The target is a bacterial chromate resistance exported protein: MSWLVFSYSLPSKSQSSPRVTLWRRLRRIGAISLKTGVYILPARDECIEAFQWLANAVQQAKGETLIIHVQQFEGLTDPEIIQLFREVRQQDYAEILQQAEAIRDDYDNARETLAKLRKRYNEIVSIDFFNCLESTTVAATLKQIEQTLLSNNSQQLITVVLAQYQNKQWVTRPRPFIDRLACAWLIRRFINPSAVIRYSLEPQPEEITFDMKDAEFGHQGNLCSFETMIHKFELTLPGLQAIAEIVHVLDLQDRPHIYPETEGIATIIRGWLLLGLSDSELEARALTVFDGLYAMLSRPI

The starting design is an 83-residue minibinder: MKKEEEKHWQQEVKDLIRAIGDEAKKKMTPEEYAPYKARLDSLMAAVEEAGKAENALQLLRKYMNQAYSILDDIDEFVERKNQ

Here is the predicted structure of the unmutated complex.
């Protein structure tokens, strides 16, 4: 393999600033020290440029430099040199992993710390000339932490949205059919178990309106009110999606039925209306029907 | 042979620690510098003891990296101060 050797000396009376700058640059370019004032890089174009830049800096500090192209060392093999490079990078990766462990103890600063560790990781990778296996471990660890932070954010957003609706009165039009009864079930089972739903044409100012004129949760585009509510609360469970399809095709009648129970549910609800049940009685019976329907449609296949 | 290399490495790490301290004093008040001085003094003591260890070269490389970490922290402090 071809190697570059950088040898330098600084005047014994030189100031500390050139020494600090020199050492910072040597660390940044990934050079390893063989002996005092003797540093090595692989003979790559970027490494040649880095040593040339460094030589200029040393000469400006009135030092002396020498850049040597070496095909082979006597008494030091290529595998031995490669191992020295890998040992330094292994320490760099280990430091990142140690700091990554600290993220799990302090979630308040986790995002800022993760950004710093990703930046540091990218710097180390750019000088990891011999591809340490530890780079893969660090990448996987940082990715796992990122995914955990994203998952926690999603749960926090859902919790905040649900909290806004815990102590609210709900209102919709009298004589509910499929869409409004499904909405009532969704409210009572997934949003607020203690919710009271009023059936009236005249909403009060602080009431949450659904499936009525200018409602907060009304028809939007091709969505029924039940579907609008599911989208607002990000309720993407398969059993809810199946019920949404049943409700959608019964309410909008814009596509073929997929579920065989679709017309059966509609027939039962029409029957309850024919029996003259009150709106609260319709709601109570719908809750038990949708509970059973949800249990069946949520089964894993 | 190996003992001579350890002695040269030890001196190089000591020189780095001193240079970091000298540069920090130019950019900080004595109160601002005090916590960094404590870290640099502890590191210097560790470098002195490294020459007695069986794995002296490995320790000296580790301590050099710690010196760079202290320098990075100093640079970060100075940058925030100047905002």
């Amino acid at each position: 393999m071809s190697w570059l050797v950088f040898s330098y000396s600084l005047p014994s009376k030189s100031q500390s600033s050139p020494r600090v700058t020199l050492w910072r640059r040597l660390r940044r370019i990934g050079a390893i020290s063989l002996k005092t004032g003797v540093y090595i890089l692989p003979a790559r174009d970027e490494c040649i440029e880095a040593f040339q830049w460094l030589a200029n800096a040393v000469q400006q500090a009135k030092g002396e430099t020498l850049i040597i192209h070496v095909q082979q060392f006597e008494g030091l093999t290529d595998p031995e040199i490669i191992q020295l490079f890998r040992e330094v990078r292994q320490q760099d990766y280990a430091e990142i992993l140690q700091q990554a462990e600290a993220i799990r103890d302090d979630y308040d600063n986790a995002r800022e710390t993760l950004a710093k560790l990703r930046k540091r990781y990218n710097e180390i990778v750019s000088i990891d000339f011999f591809n340490c296996l530890e780079s893969t471990t660090v990448a996987a660890t940082l990715k796992q932490i990122e995914q955990t932070l994203l998952s926690n954010n999603s749960q926090q957003l859902i919790t905040v949205v649900l909290a806004q609706y815990q102590n609210k009165q709900w209102v919709t039009r009298p004589r509910p059919f499929i869409d409004r009864l499904a909405c009532a079930w969704l409210i009572r089972r997934f949003i607020n178990p203690s919710a009271v739903i009023r059936y009236s044409l005249e909403p009060q100012p602080e009431e949450i309106t659904f499936d009525m004129k200018d409602a907060e949760f009304g028809h939007q585009g091709n969505l029924c009110s039940f579907e609008t509510m599911i989208h607002k609360f990000e309720l993407t469970l398969p059993g809810l999606q199946a019920i949404a399809e049943i409700v959608h095709v019964l309410d909008l009648q814009d596509r073929p039925h997929i579920y065989p129970e679709t017309e059966g549910i509609a027939t039962i609800i029409r029957g309850w209306l024919l029996l003259g049940l009150s709106d609260s009685e319709l709601e109570a019976r719908a809750l038990t029907v949708f509970d059973g329907l949800y249990a069946m449609l949520s089964r894993p296949i | 042979m190996k003992k001579e290399e350890e002695k040269h490495w030890q001196q190089e790490v000591k020189d780095l620690i001193r240079a970091i301290g000298d540069e920090a004093k130019k950019k900080m008040t004595p109160e601002e510098y005090a916590p960094y001085k404590a870290r640099l003094d502890s590191l210097m003591a560790a470098v002195e003891e490294a020459g007695k260890a069986e794995n002296a070269l490995q320790l000296l490389r580790k301590y050099m990296n710690q010196a760079y970490s202290i320098l990075d922290d100093i640079d970060e402090f100075v940058e925030r101060k100047n905002q």

The site includes a target helix carrying Ser16, Val20, Trp23, Arg24 and Arg27, and strands carrying Ser33 and Tyr39. The binder's first helix reaches both parts, while its third lies against the target helix. All structures and outcomes here reflect a computed view of the interface, not a laboratory measurement.

## Design 1: Arg61Leu

The verdict on Arg61Leu is a greatly improved binder, as predicted against the start. In the binder's third helix, Arg61 only grazes target Ser33, Leu84 and Glu87, whereas leucine packs against Glu87, Val88 and Gln91. A shorter side chain probably fits this surface better. The pose shifts, bringing binder His8 against target Ser33, Leu34 and Lys35 and breaking salt bridges to target Arg27 and Lys116. This design becomes the incumbent, the one to beat.

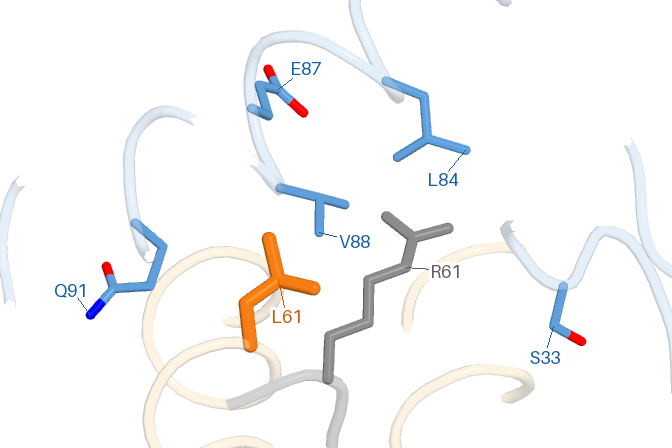
Arg61Leu, with the old side chain gray, the new one orange, and target Ser33, Leu84, Glu87, Val88 and Gln91 blue. Dashes in these pictures mark polar contacts in a single prediction; the text counts only contacts that most of the models share.

## Design 2: Asn65Ser

The bottom line on Asn65Ser is that predicted binding is essentially unaffected. Asn65, in the third helix, hydrogen-bonds to target Asp92 and Glu95; the shorter serine rests against Gln91 instead. Binder Lys62 also gains contact with that glutamine, perhaps offsetting the lost bonds. The incumbent stays.

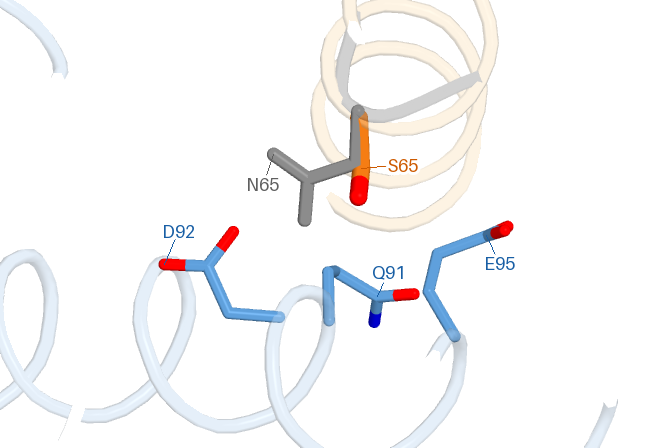
Asn65Ser beside target Gln91, Asp92 and Glu95, with the old binder laid onto the new pose.

## Design 3: Glu23Gly and Tyr68Phe

With Glu23Gly and Tyr68Phe, predicted affinity is maintained. In the first helix, glycine gives up the glutamate's contacts with target Ser17 and Val20 but bonds to Ser16 through its backbone. In the third, phenylalanine loses the tyrosine's hydrogen bond to the backbone of target Trp23, still packs against Trp23 and Arg27, and adds Arg24. Neither replacement is kept.

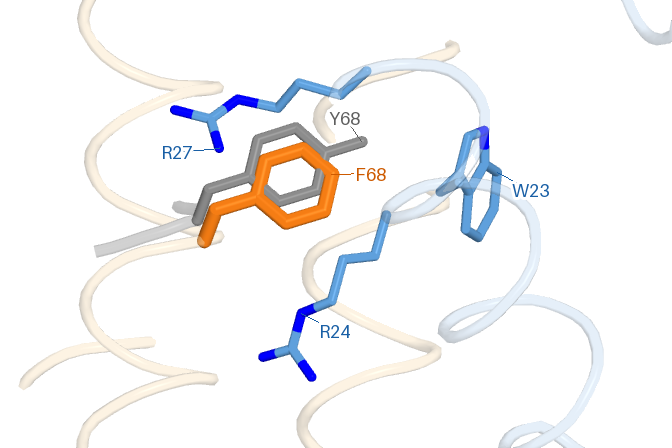
Tyr68Phe with target Trp23, Arg24 and Arg27.

## Design 4: Glu12Trp and Asp72Trp

Consider Glu12Trp with Asp72Trp: relative to the incumbent, computed affinity is neither raised nor lowered. Binder position 12 trades a hydrogen bond to target Tyr39 for packing against Trp23 and Thr36. Position 72 trades a salt bridge with target Arg24 for contacts with Lys116, Lys119, Arg120 and Glu123. The pose shifts, and the large rings may simply make up for the lost polar bonds. The incumbent stands.

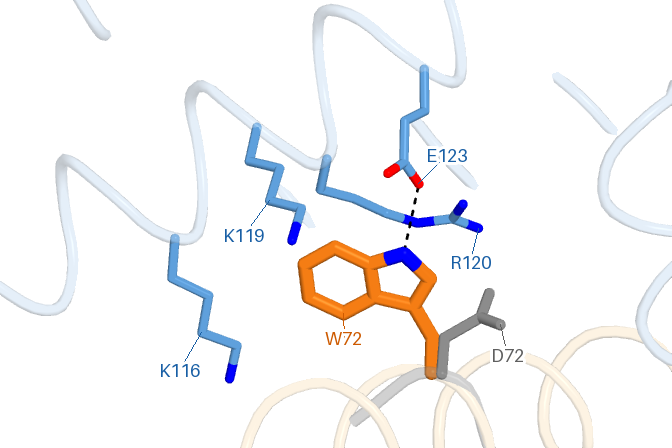
Asp72Trp with target Lys116, Lys119, Arg120 and Glu123, the old binder superimposed on the new pose.

## Design 5: Trp9Glu and Leu61Arg

The change is Trp9Glu plus Leu61Arg, and the modelled hold on the target is far looser. In the incumbent, Trp9 skims target Ser33 and Leu61 lies against Glu87, Val88 and Gln91. The variant cannot be placed reliably, so its contacts are unknown. Undoing the first design's replacement is a plausible cause, though Trp9Glu may contribute. Both are dropped.

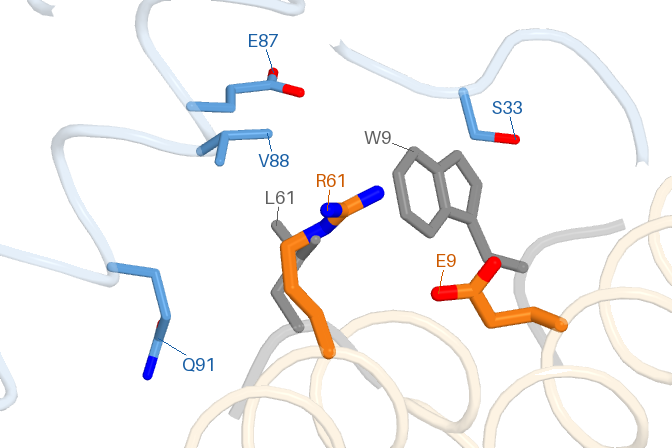
Leu61Arg and Trp9Glu with target Ser33, Glu87, Val88 and Gln91.

## Design 6: His8Asn

In the His8Asn variant, predicted recognition of the target is far poorer than in the incumbent. The first-helix histidine hydrogen-bonds to target Ser33 and packs along Ser33, Leu34 and Lys35; asparagine meets only Thr36. The binder shifts, and its Asn65 loses the bonds to target Asp92 and Glu95, suggesting that the ring helps position the whole interface. His8 stays.

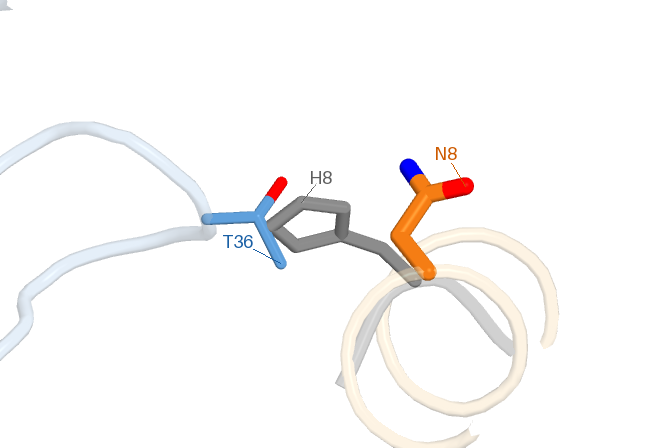
His8Asn near target Thr36, with the old binder laid onto the new pose.

## Design 7: His8Asp and Leu71Asp

For His8Asp with Leu71Asp, the computed verdict is a severely impaired binder. The replacements remove the ring beside the target strand and a third-helix leucine that touches target Val20 and Arg24. No dependable pose emerges. Burying carboxylates is costly, which could matter at either position, and the pair is rejected.

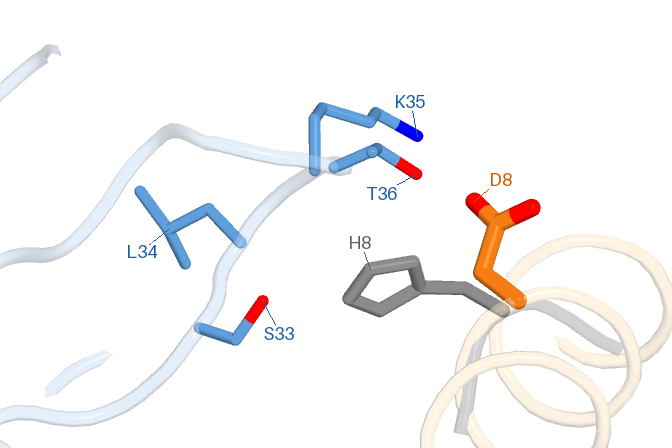
His8Asp with target Ser33, Leu34, Lys35 and Thr36, the variant laid onto the earlier design's pose.

## Design 8: His8Arg

His8Arg comes down to much poorer predicted binding. Like asparagine, arginine leaves target Ser33, Leu34 and Lys35 for Thr36. The pose moves, and binder Leu61 parts from target Val88 and Gln91, although salt bridges form elsewhere. Since both a smaller and a longer polar residue fall short, histidine's shape seems to matter. The incumbent is unchanged.

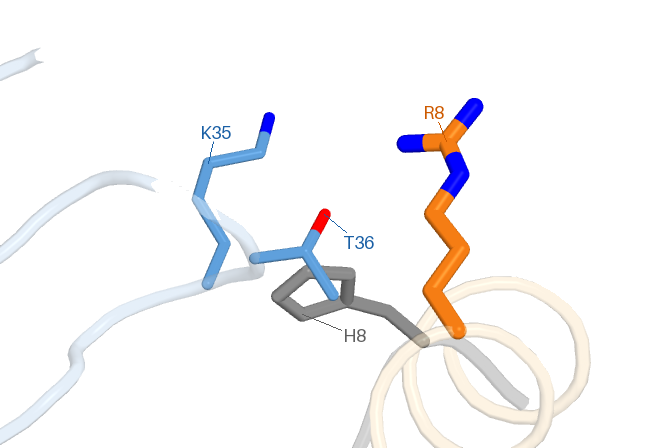
His8Arg near target Lys35 and Thr36, with the old binder superimposed on the new pose.

## Design 9: Glu5Leu and Tyr68Phe

With Glu5Leu and Tyr68Phe, predicted affinity improves. Early in the first helix, Glu5 hardly reaches target Leu84, while leucine settles against both Leu34 and Leu84. Binder Phe68 again exchanges a hydrogen bond for contact with target Arg24. Matching a hydrophobic patch with a hydrophobic side chain is a likely explanation, but neither replacement is tested alone. Both enter the new incumbent.

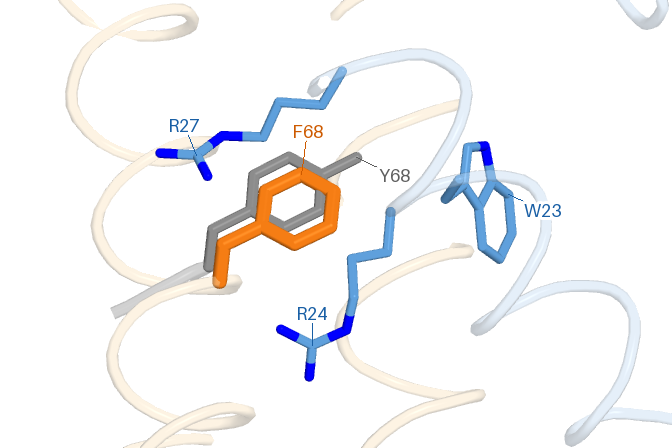
Tyr68Phe beside target Trp23, Arg24 and Arg27.

## Design 10: Glu12Asp and Phe68Trp

Consider Glu12Asp with Phe68Trp, which leaves expected affinity about level with the incumbent's. The shorter Asp12 keeps a hydrogen bond to target Ser33 but no longer reaches Tyr39 or Trp23. Binder Trp68 covers target Trp23, Arg24 and Arg27 as phenylalanine does, so the larger ring finds no new partner. Neither is carried forward.

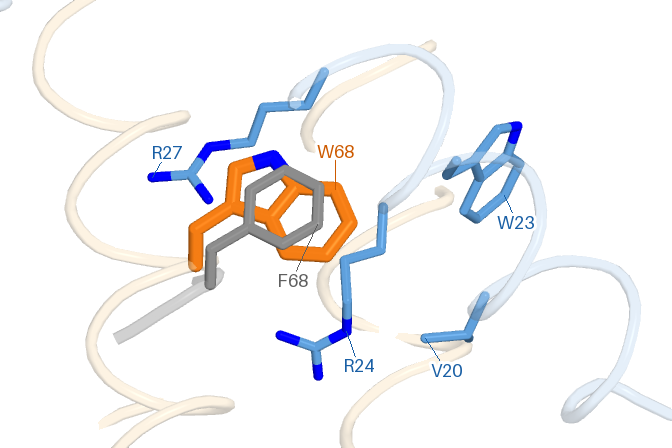
Phe68Trp with target Val20, Trp23, Arg24 and Arg27.

## Design 11: Asp72Pro

The change is Asp72Pro, and the predicted hold is looser. Binder Asp72 forms a salt bridge with target Arg24, while proline makes no lasting contact. Designs 2 and 4 lose this bridge without a net penalty, but they gain other contacts. The cost here may come from an uncompensated loss, or from proline straining the third helix. Asp72 stays.

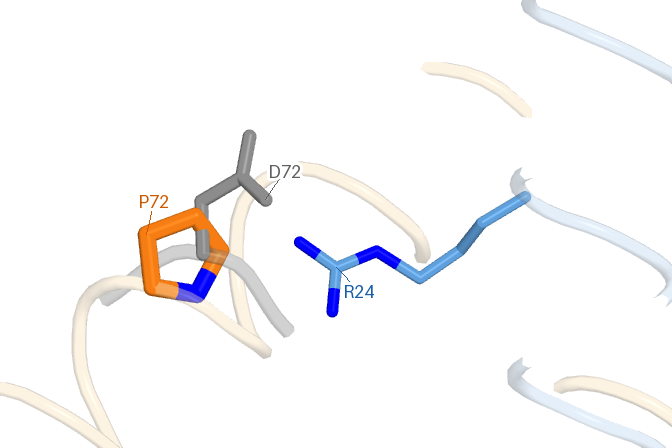
Asp72Pro beside target Arg24.

## Design 12: Glu12Gln and Met64Asn

In the variant with Glu12Gln and Met64Asn, modelled recognition is improved over the incumbent. Glutamine keeps the hydrogen bonds to target Ser33 and Tyr39 but loses contact with Trp23. In the third helix, Met64 has no steady partner, and asparagine merely brushes target Arg27. Binder Leu61 regains contact with target Glu87. These contacts do not clearly explain the gain, though a neutral amide at position 12 may be easier to bury than a charge. The pair joins the incumbent.

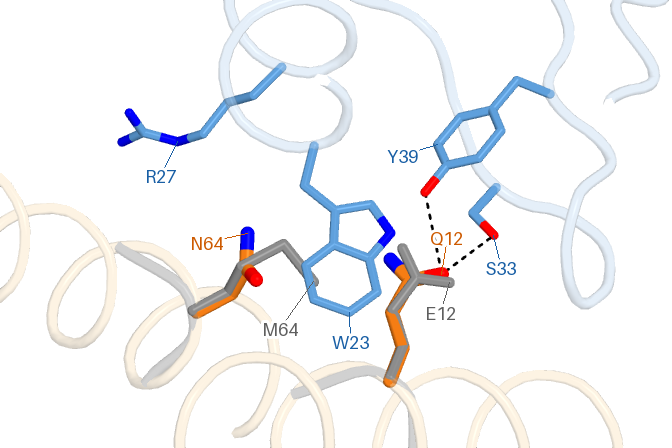
Glu12Gln and Met64Asn with target Trp23, Arg27, Ser33 and Tyr39.

## Design 13: Asn65His

The bottom line on Asn65His is poorer predicted binding. Binder Asn65 now hydrogen-bonds to target Arg27, Asp92 and Glu95. Histidine keeps the acidic partners and touches Gln91 but loses Arg27. Binder Leu61 also separates from target Gln91, and binder Phe68 from target Arg24. Given that serine is tolerated in design 2, the bulkier ring may be crowding its neighbours. The incumbent holds.

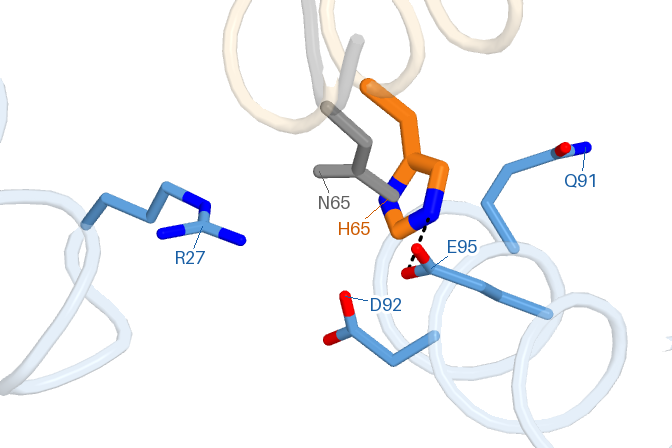
Asn65His with target Arg27, Gln91, Asp92 and Glu95.

## Design 14: His8Asn and Trp9Glu

With His8Asn and Trp9Glu, computed affinity worsens. This time Asn8 bonds to target Ser33 and the backbone of Thr36 and touches Lys35, but it lacks histidine's packing against Ser33 and Leu34. Binder Glu9 loses the tryptophan's hydrogen bond to the backbone of target Ser33. Either loss could weaken the grip on the strand, and neither replacement is kept.

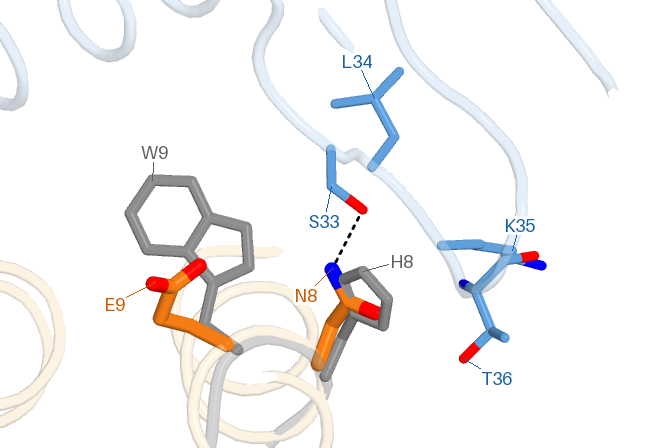
His8Asn and Trp9Glu with target Ser33, Leu34, Lys35 and Thr36, the old binder laid onto the new pose.

## Design 15: Leu71Pro

Consider Leu71Pro: predicted affinity is neither raised nor lowered. Proline keeps the leucine's contact with target Arg24 and loses Val20, which binder Ile20 picks up, perhaps in compensation. Proline usually disturbs helices, and the contacts do not fully explain why it is tolerated here. The incumbent keeps Leu71.

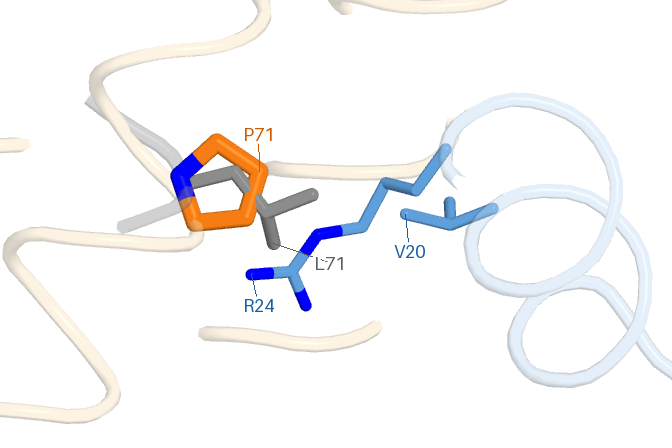
Leu71Pro beside target Val20 and Arg24.

## Design 16: Leu61His and Lys62Gly

The change is Leu61His plus Lys62Gly, and the modelled hold is neither tighter nor looser. Like leucine, histidine packs against target Val88 and Gln91; it gives up Glu87 but hydrogen-bonds to Asp92 and the Val88 backbone. Binder position 62 stays marginal with either residue. The site at position 61 thus appears to accept a polar ring that finds partners. The incumbent remains.

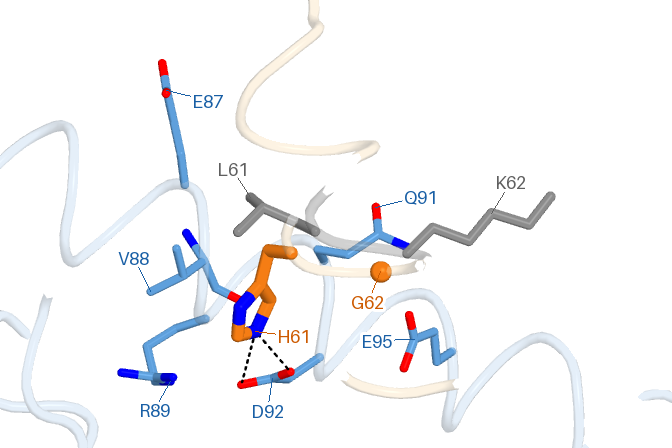
Leu61His and Lys62Gly with target Glu87, Val88, Arg89, Gln91, Asp92 and Glu95.

## What the predictions favor

The best overall is design 12, which carries Glu5Leu, Glu12Gln, Arg61Leu, Met64Asn and Tyr68Phe. It is predicted to bind far better than the start, with a confidently modelled interface.

Its sequence is: MKKELEKHWQQQVKDLIRAIGDEAKKKMTPEEYAPYKARLDSLMAAVEEAGKAENALQLLLKYNNQAFSILDDIDEFVERKNQ

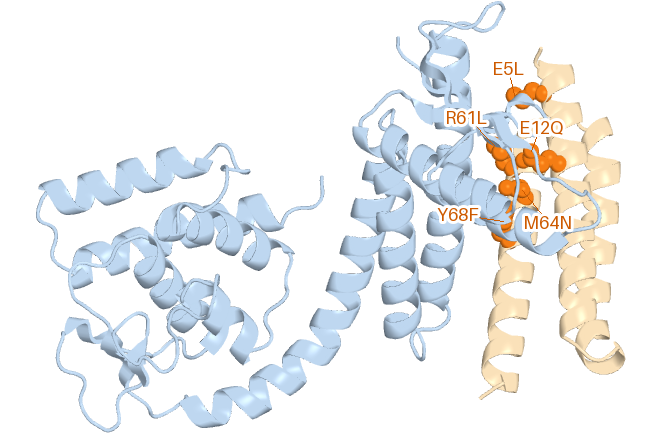
The final complex, with the target pale blue, the binder pale orange and the side chains that differ from the start as orange spheres.

On the binder's first helix, the predictions favor histidine at position 8 against target Ser33, Leu34 and Lys35, with Trp9 bonding to the same strand. Leucine at 5, against target Leu34 and Leu84, and glutamine at 12, bonding to target Ser33 and Tyr39, are also favored, each as part of a pair of replacements.

On the third helix, they favor a residue at 61 that packs against target Val88 and Gln91, such as leucine, and a small polar residue at 65. An aromatic ring at 68 suits target Trp23, Arg24 and Arg27, while aspartates at 72 and 75 pair with target Arg24. Binder positions 23 and 71 appear more forgiving.

The replacements to avoid are asparagine or arginine at 8, arginine at 61, histidine at 65 and proline at 72. Acidic residues at 8, 9 and 71 are also suspect, although they appear only in pairs whose effects cannot be separated.